Nanobody substitutions against a CENP-V/GFA domain-containing protein

The target was a CENP-V/GFA domain-containing protein, possibly a single domain of it: MSLDNRPVFAGGCQCGAVRFRIEGALGHASICHCRMCQKAFGAFYAPLVNVGSAELAWTRREPNRFRSSNAALRGFCAECGTPLTYESLDGVSLAIGAFDDPSTIAPTIQFSAEGKLPYVDRLHDLPARTTDEEMVGNPELADIRSLQHPDHDTDAEGSRP

The starting nanobody, numbered sequentially like the target: EVQLLESGGGLVQPGGSLRLSCAASGRTDKIVQLAWFRQAPGKERELVSEILFGTVINYADSVKGRFTISRDNSKNTLYLQMNSLKPEDTAVYYCNAERLLSGPNENYWGQGTLVTVSS

Structure prediction before any mutation:
């Protein structure tokens, strides 16, 4: 069988200093509601995907890491702060939001459900505004310029924002 | 229980090299940290280098670029290659392993091996 038919994924931090490439099928995608995940992502929960048996390579700088618990390290970009990894004896998991196309990686299980913030189940009921709608009362929003690395690989020499 | 046995210490001239070994035996599954520490006379024990979760390698700033940590999983052996040795590297070097348990993790230490760098 040809290895050329394996899925390929890429992603990285917001600023582009840390990037990765994955060749092969990803493991399980999940949402974790524990307090450590909430703090590490600065968010209601952490969306993670396990690399599984796929091949992970850091195509630019590797993430910096801190010891999050007795059982795990967490990787992040030291330049822009993007949370990137959860690394344990069970392997490496990557933040789903760090993928160039995260829409293809849907979580299928929730962990630490007892820690779920009570309003998470009602987020879809909140009033919602598009950016165009918000600009009606806030025209200065049109002047905001993104410094984000694009959602695709670039040449290393010219790729930094 | 994890038993750790260091070897490879000795007397060496400044600029010289040594390779330390640490043989691990016993319950060597679920090791989350393998590390080298050192303690010079009158000083606190300090981290020299470590391998975390099998893949993440860190070095103390004072040894970066001169020392290399590695391991051979088939022999359950941790190594420290020490190049460009300086008198300030003189210390007892200790192997350390931290094992994941259901309660607090346990740390295991070897007996140490003396490295002396002097002319």
């Amino acid at each position: 069988m040809s290895l050329d038919n394996r899925p390929v994924f890429a992603g990285g931090c917001q600023c582009g200093a840390v990037r990765f490439r994955i060749e092969g099928a990803l493991g399980h995608a999940s949402i974790c509601h524990c307090r450590m995940c909430q703090k590490a992502f600065g968010a209601f929960y952490a969306p993670l995907v396990n690399v599984g048996s796929a091949e992970l390579a850091w195509t630019r700088r590797e993430p910096n890491r801190f010891r999050s618990s007795n059982a795990a390290l967490r990787g992040f970009c030291a330049e822009c702060g993007t949370p990137l990894t959860y690394e344990s004896l069970d392997g490496v998991s990557l933040a789903i939001g760090a993928f160039d196309d995260p829409s293809t990686i849907a979580p299928t299980i929730q962990f630490s459900a007892e820690g779920k913030l009570p309003y998470v189940d009602r987020l879809h009921d909140l009033p919602a505004r598009t950016t165009d709608e918000e600009m009606v009362g806030n025209p200065e929003l049109a002047d905001i310029r993104s410094l984000q690395h694009p959602d695709h690989d670039t040449d290393a020499e010219g790729s930094r924002p | 229980e994890v038993q750790l046995l260091e070897s490879g210490g000795g007397l060496v001239q400044p600029g010289g090299s040594l390779r330390l070994s640490c043989a691990a035996s016993g319950r060597t599954d679920k090791i989350v940290q393998l590390a080298w520490f050192r303690q010079a006379p009158g000083k606190e024990r300090e981290l020299v280098s470590e391998i975390l979760f099998g893949t993440v390698i860190n070095y103390a700033d004072s040894v970066k670029g001169r020392f290399t940590i590695s391991r051979d999983n088939s022999k359950n052996t941790l190594y420290l290659q020490m190049n460009s040795l300086k008198p300030e590297d003189t210390a007892v070097y200790y192997c350390n392993a931290e094992r994941l348990l259901s309660g607090p993790n346990e740390n295991y230490w070897g007996q140490g091996t003396l490295v002396t760098v002097s002319s």

All structures and binding outcomes here are predictions from modelled interfaces, not measurements.

The first design paired T55R in the binder's CDR2 with L101G in CDR3, and the prediction against the starting sequence was favorable. T55 had only grazed target E87, whereas the longer R55 hydrogen-bonded to the backbone of target S88 and lay against V92. Position 101 stayed marginal to target N70. Elsewhere, binder Q33 gained a hydrogen bond to target R67, and binder K30 left target L89. Arginine's reach may have helped, although neither substitution was tested alone. This design became the baseline.

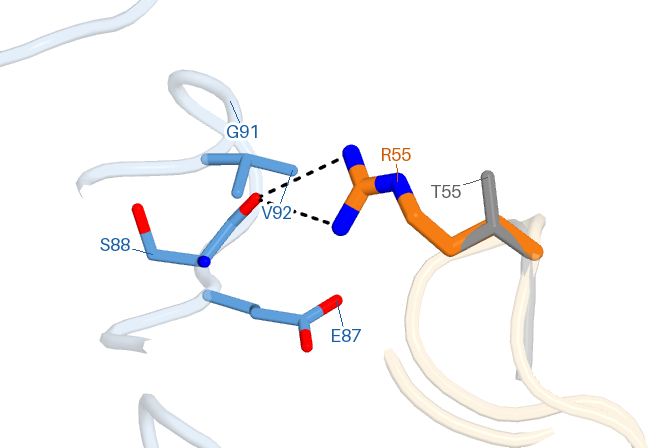
T55R beside target E87, S88, G91 and V92, with the old side chain in gray, the new one in orange and target residues in blue. The close-ups each come from a single predicted structure, whose polar contacts are dashed; the text counts only contacts that most of the models share.

For G54L in CDR2 with E98A in CDR3, the reading was a large loss in predicted affinity. The variant could not be placed reliably on the target. Binder G54 had made no lasting contact, but E98 had formed a salt bridge with target R67, which alanine cannot do. Losing that charge pair was a plausible cause, as was replacing a flexible loop glycine. The baseline stayed.

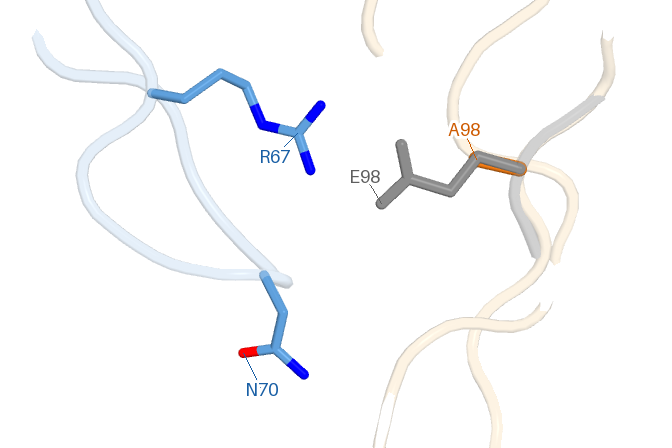
E98A near target R67 and N70, with the variant laid onto the earlier design's pose.

Calculations indicated that F53L and R55Y in CDR2, with L100I in CDR3, were about neutral toward complex formation. Binder L53 kept the phenylalanine's contacts with target L73, S88 and L89, gave up A71 and A72, and added E87. Y55 hydrogen-bonded to target E87 in place of the arginine's contacts with S88 and V92. I100 held target A71 but not N70 or L89. Gains and losses may have cancelled, and the baseline was kept.

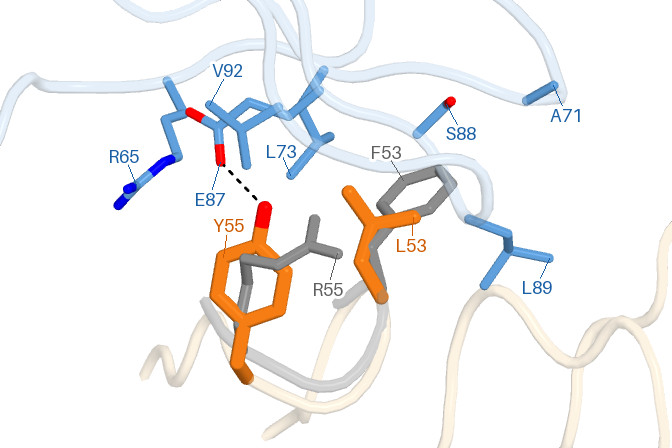
F53L and R55Y with target R65, A71, L73, E87, S88, L89 and V92.

The substitutions I31L in CDR1 and R55T and V56T in CDR2 reduced predicted affinity. Binder position 31 only brushed target L89 with either side chain. T55 hydrogen-bonded to target E87 but no longer reached S88 or V92. T56 added a hydrogen bond to target R65 while losing the valine's contact with L73, and the bond from binder Q33 to target R67 disappeared. The new polar contacts apparently did not make up for those lost, so none of this was carried forward.

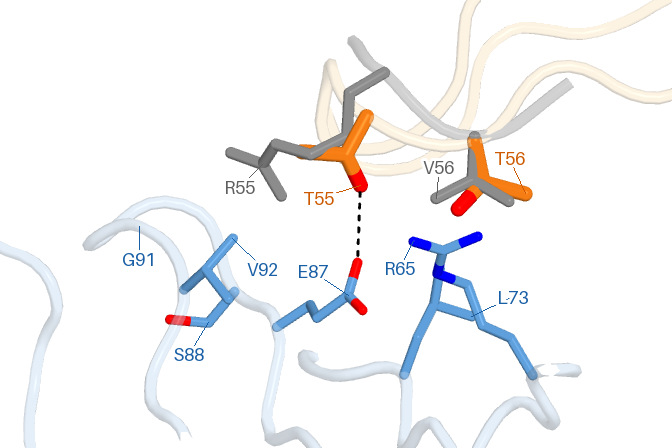
V56T and R55T with target R65, L73, E87, S88, G91 and V92.

The variant combining F53L and R55Y with P104D in CDR3 was expected to bind better. As before, binder L53 shifted from target A71 and A72 toward E87, and Y55 traded S88 and V92 for a hydrogen bond to E87. Neither proline nor aspartate at 104 held a target contact, but the backbone of neighboring G103 now bonded to target N70. Removing proline may have let the loop settle differently. Keeping L100 also distinguished this from the earlier neutral design, so P104D could not take sole credit. This became the baseline.

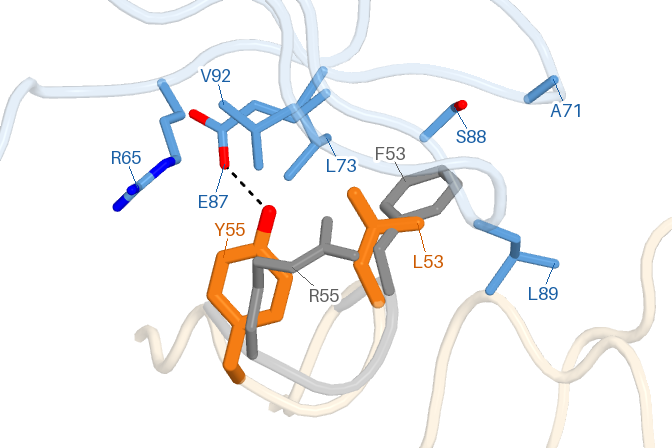
F53L and R55Y among target R65, A71, L73, E87, S88, L89 and V92.

With L53Q in CDR2 and L100W in CDR3, the binder probably bound much worse, according to the model. No dependable complex emerged. Binder L53 had rested on target L73, E87, S88 and L89, and L100 on A71 and L89. A polar amide may have suited the leucine-rich patch poorly, or tryptophan may have been too bulky at 100. Both were dropped.

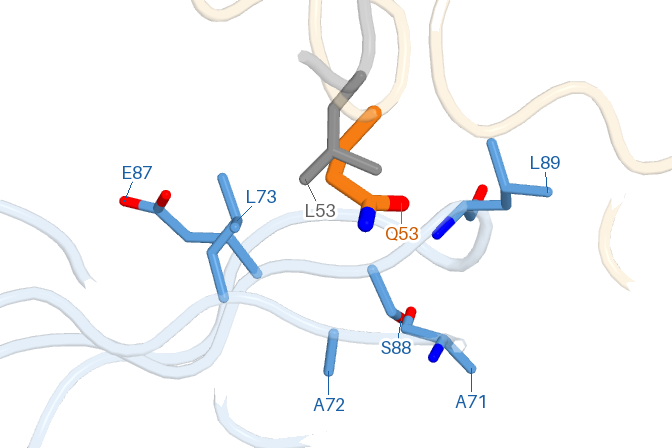
L53Q with target A71, A72, L73, E87, S88 and L89.

L52F and V56D in CDR2, with G103Y in CDR3, were predicted to be unfavorable. Binder F52 extended the leucine's contacts with target R67 and L73 to N70, A71 and A72. Binder E50 gained a salt bridge to R67, and Y55 met L73. However, D56 kept target L73 but lost R65 despite their opposite charges, and Y103 lost the backbone bond to N70. Binder L53 also left target E87, and L100 left A71. The added contacts seemed to come at the expense of the existing fit, and the baseline stood.

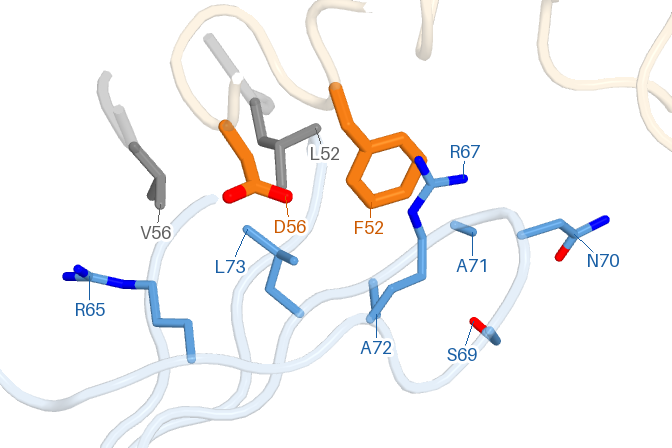
L52F and V56D with target R65, R67, S69, N70, A71, A72 and L73.

The verdict on E98D with L100T, both in CDR3, was a steep drop in computed affinity. Binder D98 preserved the salt bridge to target R67. T100 only skimmed target N70, A71 and L89, where leucine had sat firmly on the latter two, and binder G103 lost its bond to N70. Keeping the charge was therefore not enough. The smaller, more polar threonine may have loosened the loop, or the shorter acid may have pulled it out of position. Neither was kept.

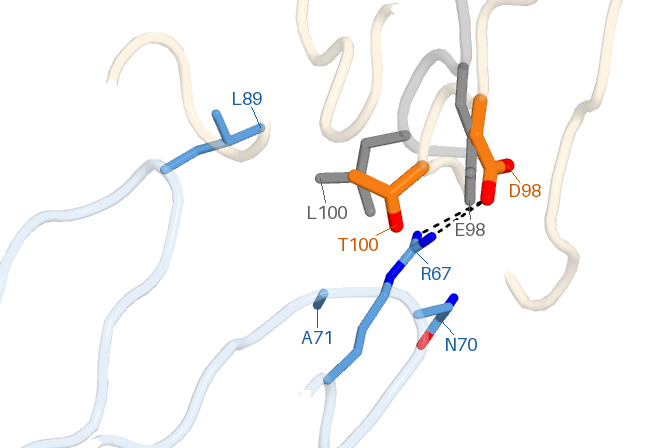
L100T and E98D with target R67, N70, A71 and L89.

Calculations indicated that Y55I in CDR2 with L100F in CDR3 strongly disfavored complex formation. The model found no convincing placement. Isoleucine lacked the hydroxyl through which binder Y55 had bonded to target E87, and a phenyl ring may have fitted poorly where L100 had met target A71 and L89. The baseline was unchanged.

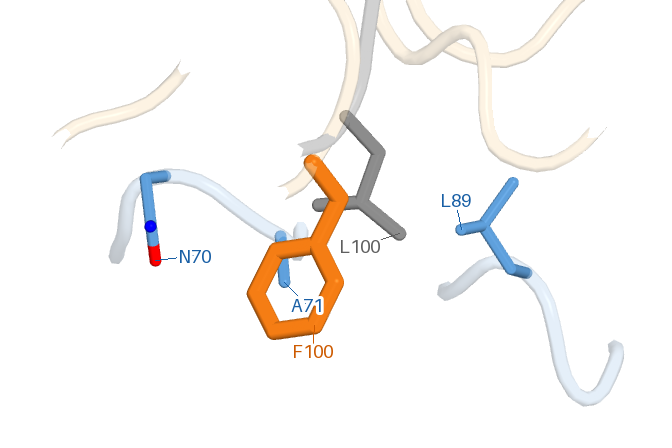
L100F with target N70, A71 and L89.

The substitutions V56N in CDR2 and E98A in CDR3 sharply reduced predicted affinity. Binder N56 touched target R65 and L73 just as valine had. A98, however, lost the salt bridge to target R67 and made no stable contact in its place, while binder G103 let go of target N70. These changes pointed toward the missing acid, although a cost from asparagine could not be excluded. The baseline remained.

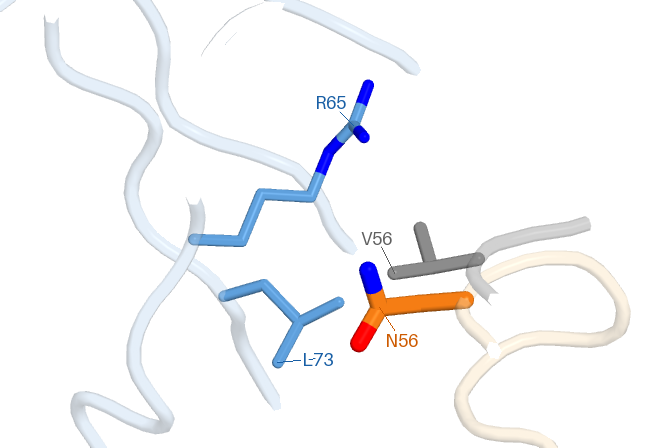
V56N with target R65 and L73.

The variant carrying I31D in CDR1 and L52F and Y55F in CDR2 was expected to bind far worse. Its position on the target was unresolved. Y55F removed the hydroxyl that had bonded to target E87, I31D put a charge near hydrophobic target L89, and L52F added bulk beside target R67 and L73. Binder F52 had been accommodated in an earlier complex, so its size alone was not an obvious explanation. All three were discarded.

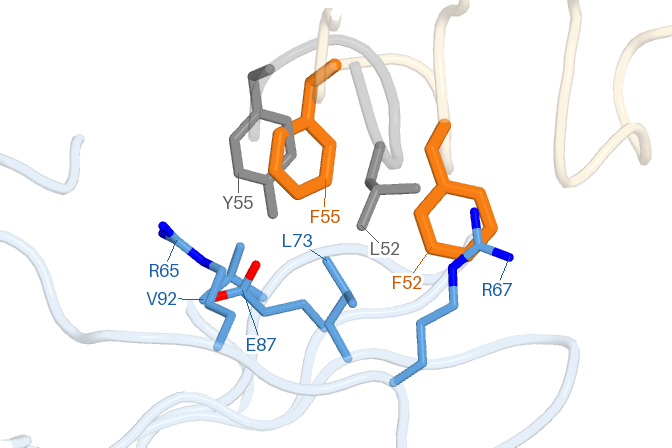
L52F and Y55F with target R65, R67, L73, E87 and V92.

With V32A in CDR1 and Y55Q in CDR2, modelled binding was probably much weaker. No trustworthy binding mode was found. Binder V32 had leaned on target L89, which alanine would cover less well. Glutamine can donate hydrogen bonds, but it lacks the rigid ring that had presented the Y55 hydroxyl to target E87. Either change could have mattered, and the baseline held.

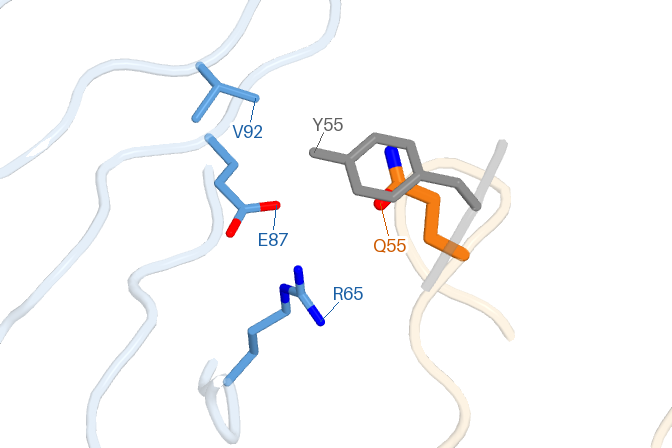
Y55Q with target R65, E87 and V92.

L52M, L53F and V56I, all in CDR2, were predicted to be favorable. Binder M52 kept the contacts with target R67 and L73. The restored F53 covered target A71 and A72 as well as L73, E87, S88 and L89, and I56 added E87 to R65 and L73. Binder Y55 exchanged its bond to target E87 for bonds to the backbone of S88 and G91, and settled against G91. Fuller nonpolar coverage around target L73 plausibly helped and repositioned the tyrosine. The three were carried forward together as the baseline.

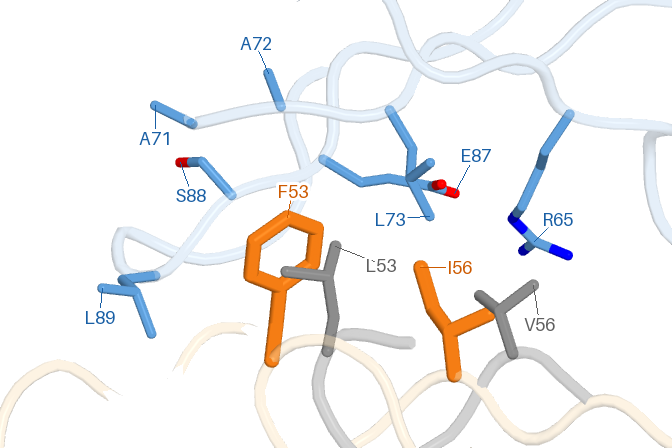
L53F and V56I with target R65, A71, A72, L73, E87, S88 and L89.

For Y55T and I56V in CDR2 with N105D in CDR3, the reading was a large loss in predicted affinity. Binder T55 merely grazed target E87, giving up the tyrosine's hold on S88, G91 and V92. V56 and F53 both lost target E87. D105 lost the asparagine's hydrogen bonds to the backbone and side chain of target N70, possibly because aspartate has no side-chain donor. Binder G101 also lost a backbone bond to N70, and L100 left target A71. With both loops losing contacts, the baseline was retained.

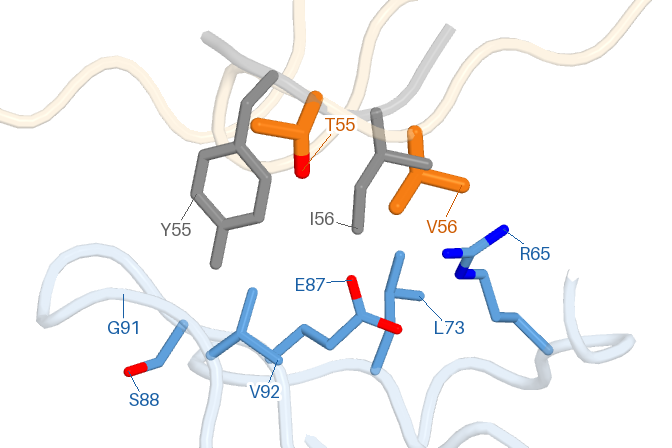
I56V and Y55T with target R65, L73, E87, S88, G91 and V92.

Calculations indicated that V32E in CDR1, M52Y in CDR2 and L100V in CDR3 strongly disfavored complex formation. The variant had no well-defined docked position. Binder V32 had contacted target L89, M52 had contacted R67 and L73, and L100 had contacted N70 and A71. A charge beside a leucine, a rigid ring replacing flexible methionine, and a shorter side chain at 100 were all possible liabilities. None was adopted.

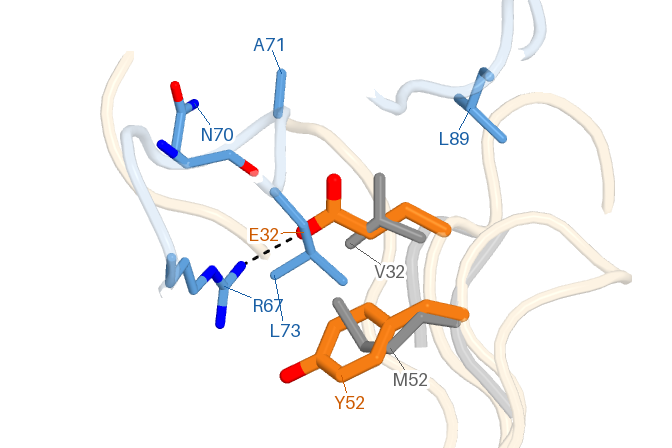
V32E and M52Y with target R67, N70, A71, L73 and L89.

The substitutions Y55T in CDR2 and E98A in CDR3 greatly reduced predicted affinity. No reliable complex was obtained. Threonine was probably too short to replace binder Y55 at target S88, G91 and V92, and alanine could not pair with target R67. The baseline stayed in place.

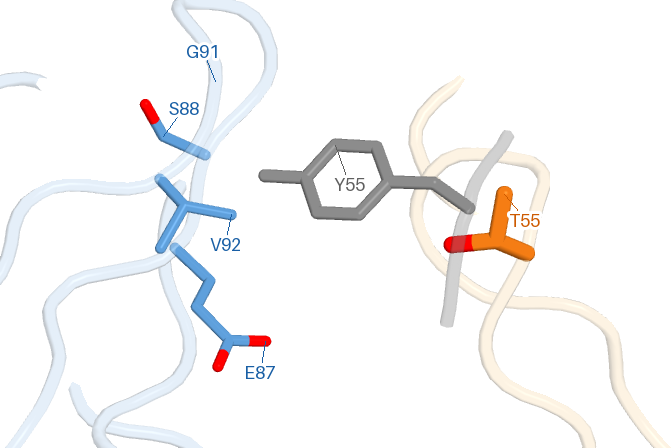
Y55T with target E87, S88, G91 and V92.

The variant with M52L and Y55T in CDR2 and G103D in CDR3 was expected to bind far worse. Its placement was also uncertain. Leucine at binder position 52 had contacted target R67 and L73 in earlier baselines, making it the least suspect change. Y55T again removed the tyrosine's reach, and G103D may have distorted the backbone that bonded to target N70. The baseline was kept.

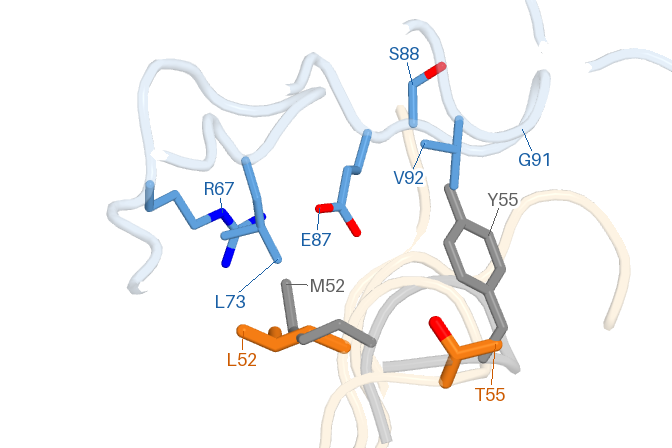
Y55T and M52L with target R67, L73, E87, S88, G91 and V92.

The best design overall carried L52M, T55Y, V56I, L101G and P104D relative to the start. It was predicted to bind far better than the starting nanobody, with moderate confidence in its interface. Its sequence was: EVQLLESGGGLVQPGGSLRLSCAASGRTDKIVQLAWFRQAPGKERELVSEIMFGYIINYADSVKGRFTISRDNSKNTLYLQMNSLKPEDTAVYYCNAERLGSGDNENYWGQGTLVTVSS

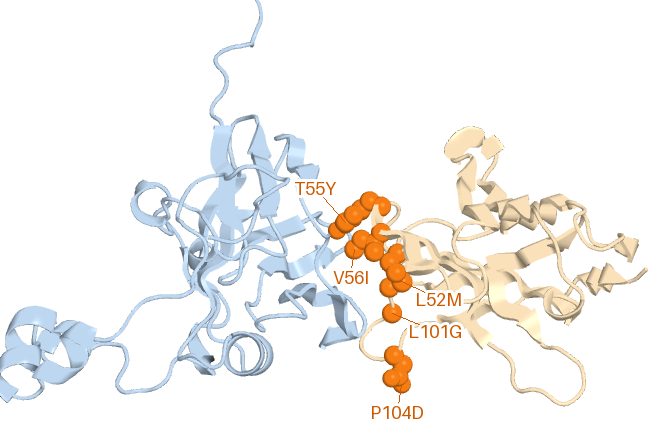
The whole final complex, with the target in pale blue, the binder in pale orange and side chains that differ from the start as orange spheres.

Taken together, the predictions favored nonpolar CDR2 side chains over the target strands around L73, with methionine at binder position 52, phenylalanine at 53 and isoleucine at 56. At 55 they favored a long hydrogen-bond donor, tyrosine in the best design, reaching the target backbone at S88 and G91. Binder V32 supplied a nonpolar contact to target L89. In CDR3 they favored glutamate at 98 opposite target R67, leucine at 100 against A71, and a loop that hydrogen-bonded to target N70 through N105 and the backbones of G101 and G103.

The predictions argued against removing the acid at binder position 98, replacing Y55 or G103, putting aspartate at 105, shrinking or charging V32, and placing polar residues at 53 or 56. Aromatic residues at 52 or 100 and smaller ones at 100 also appeared only in designs that fared worse. Because substitutions always came in groups, these preferences remain inferences about individual positions.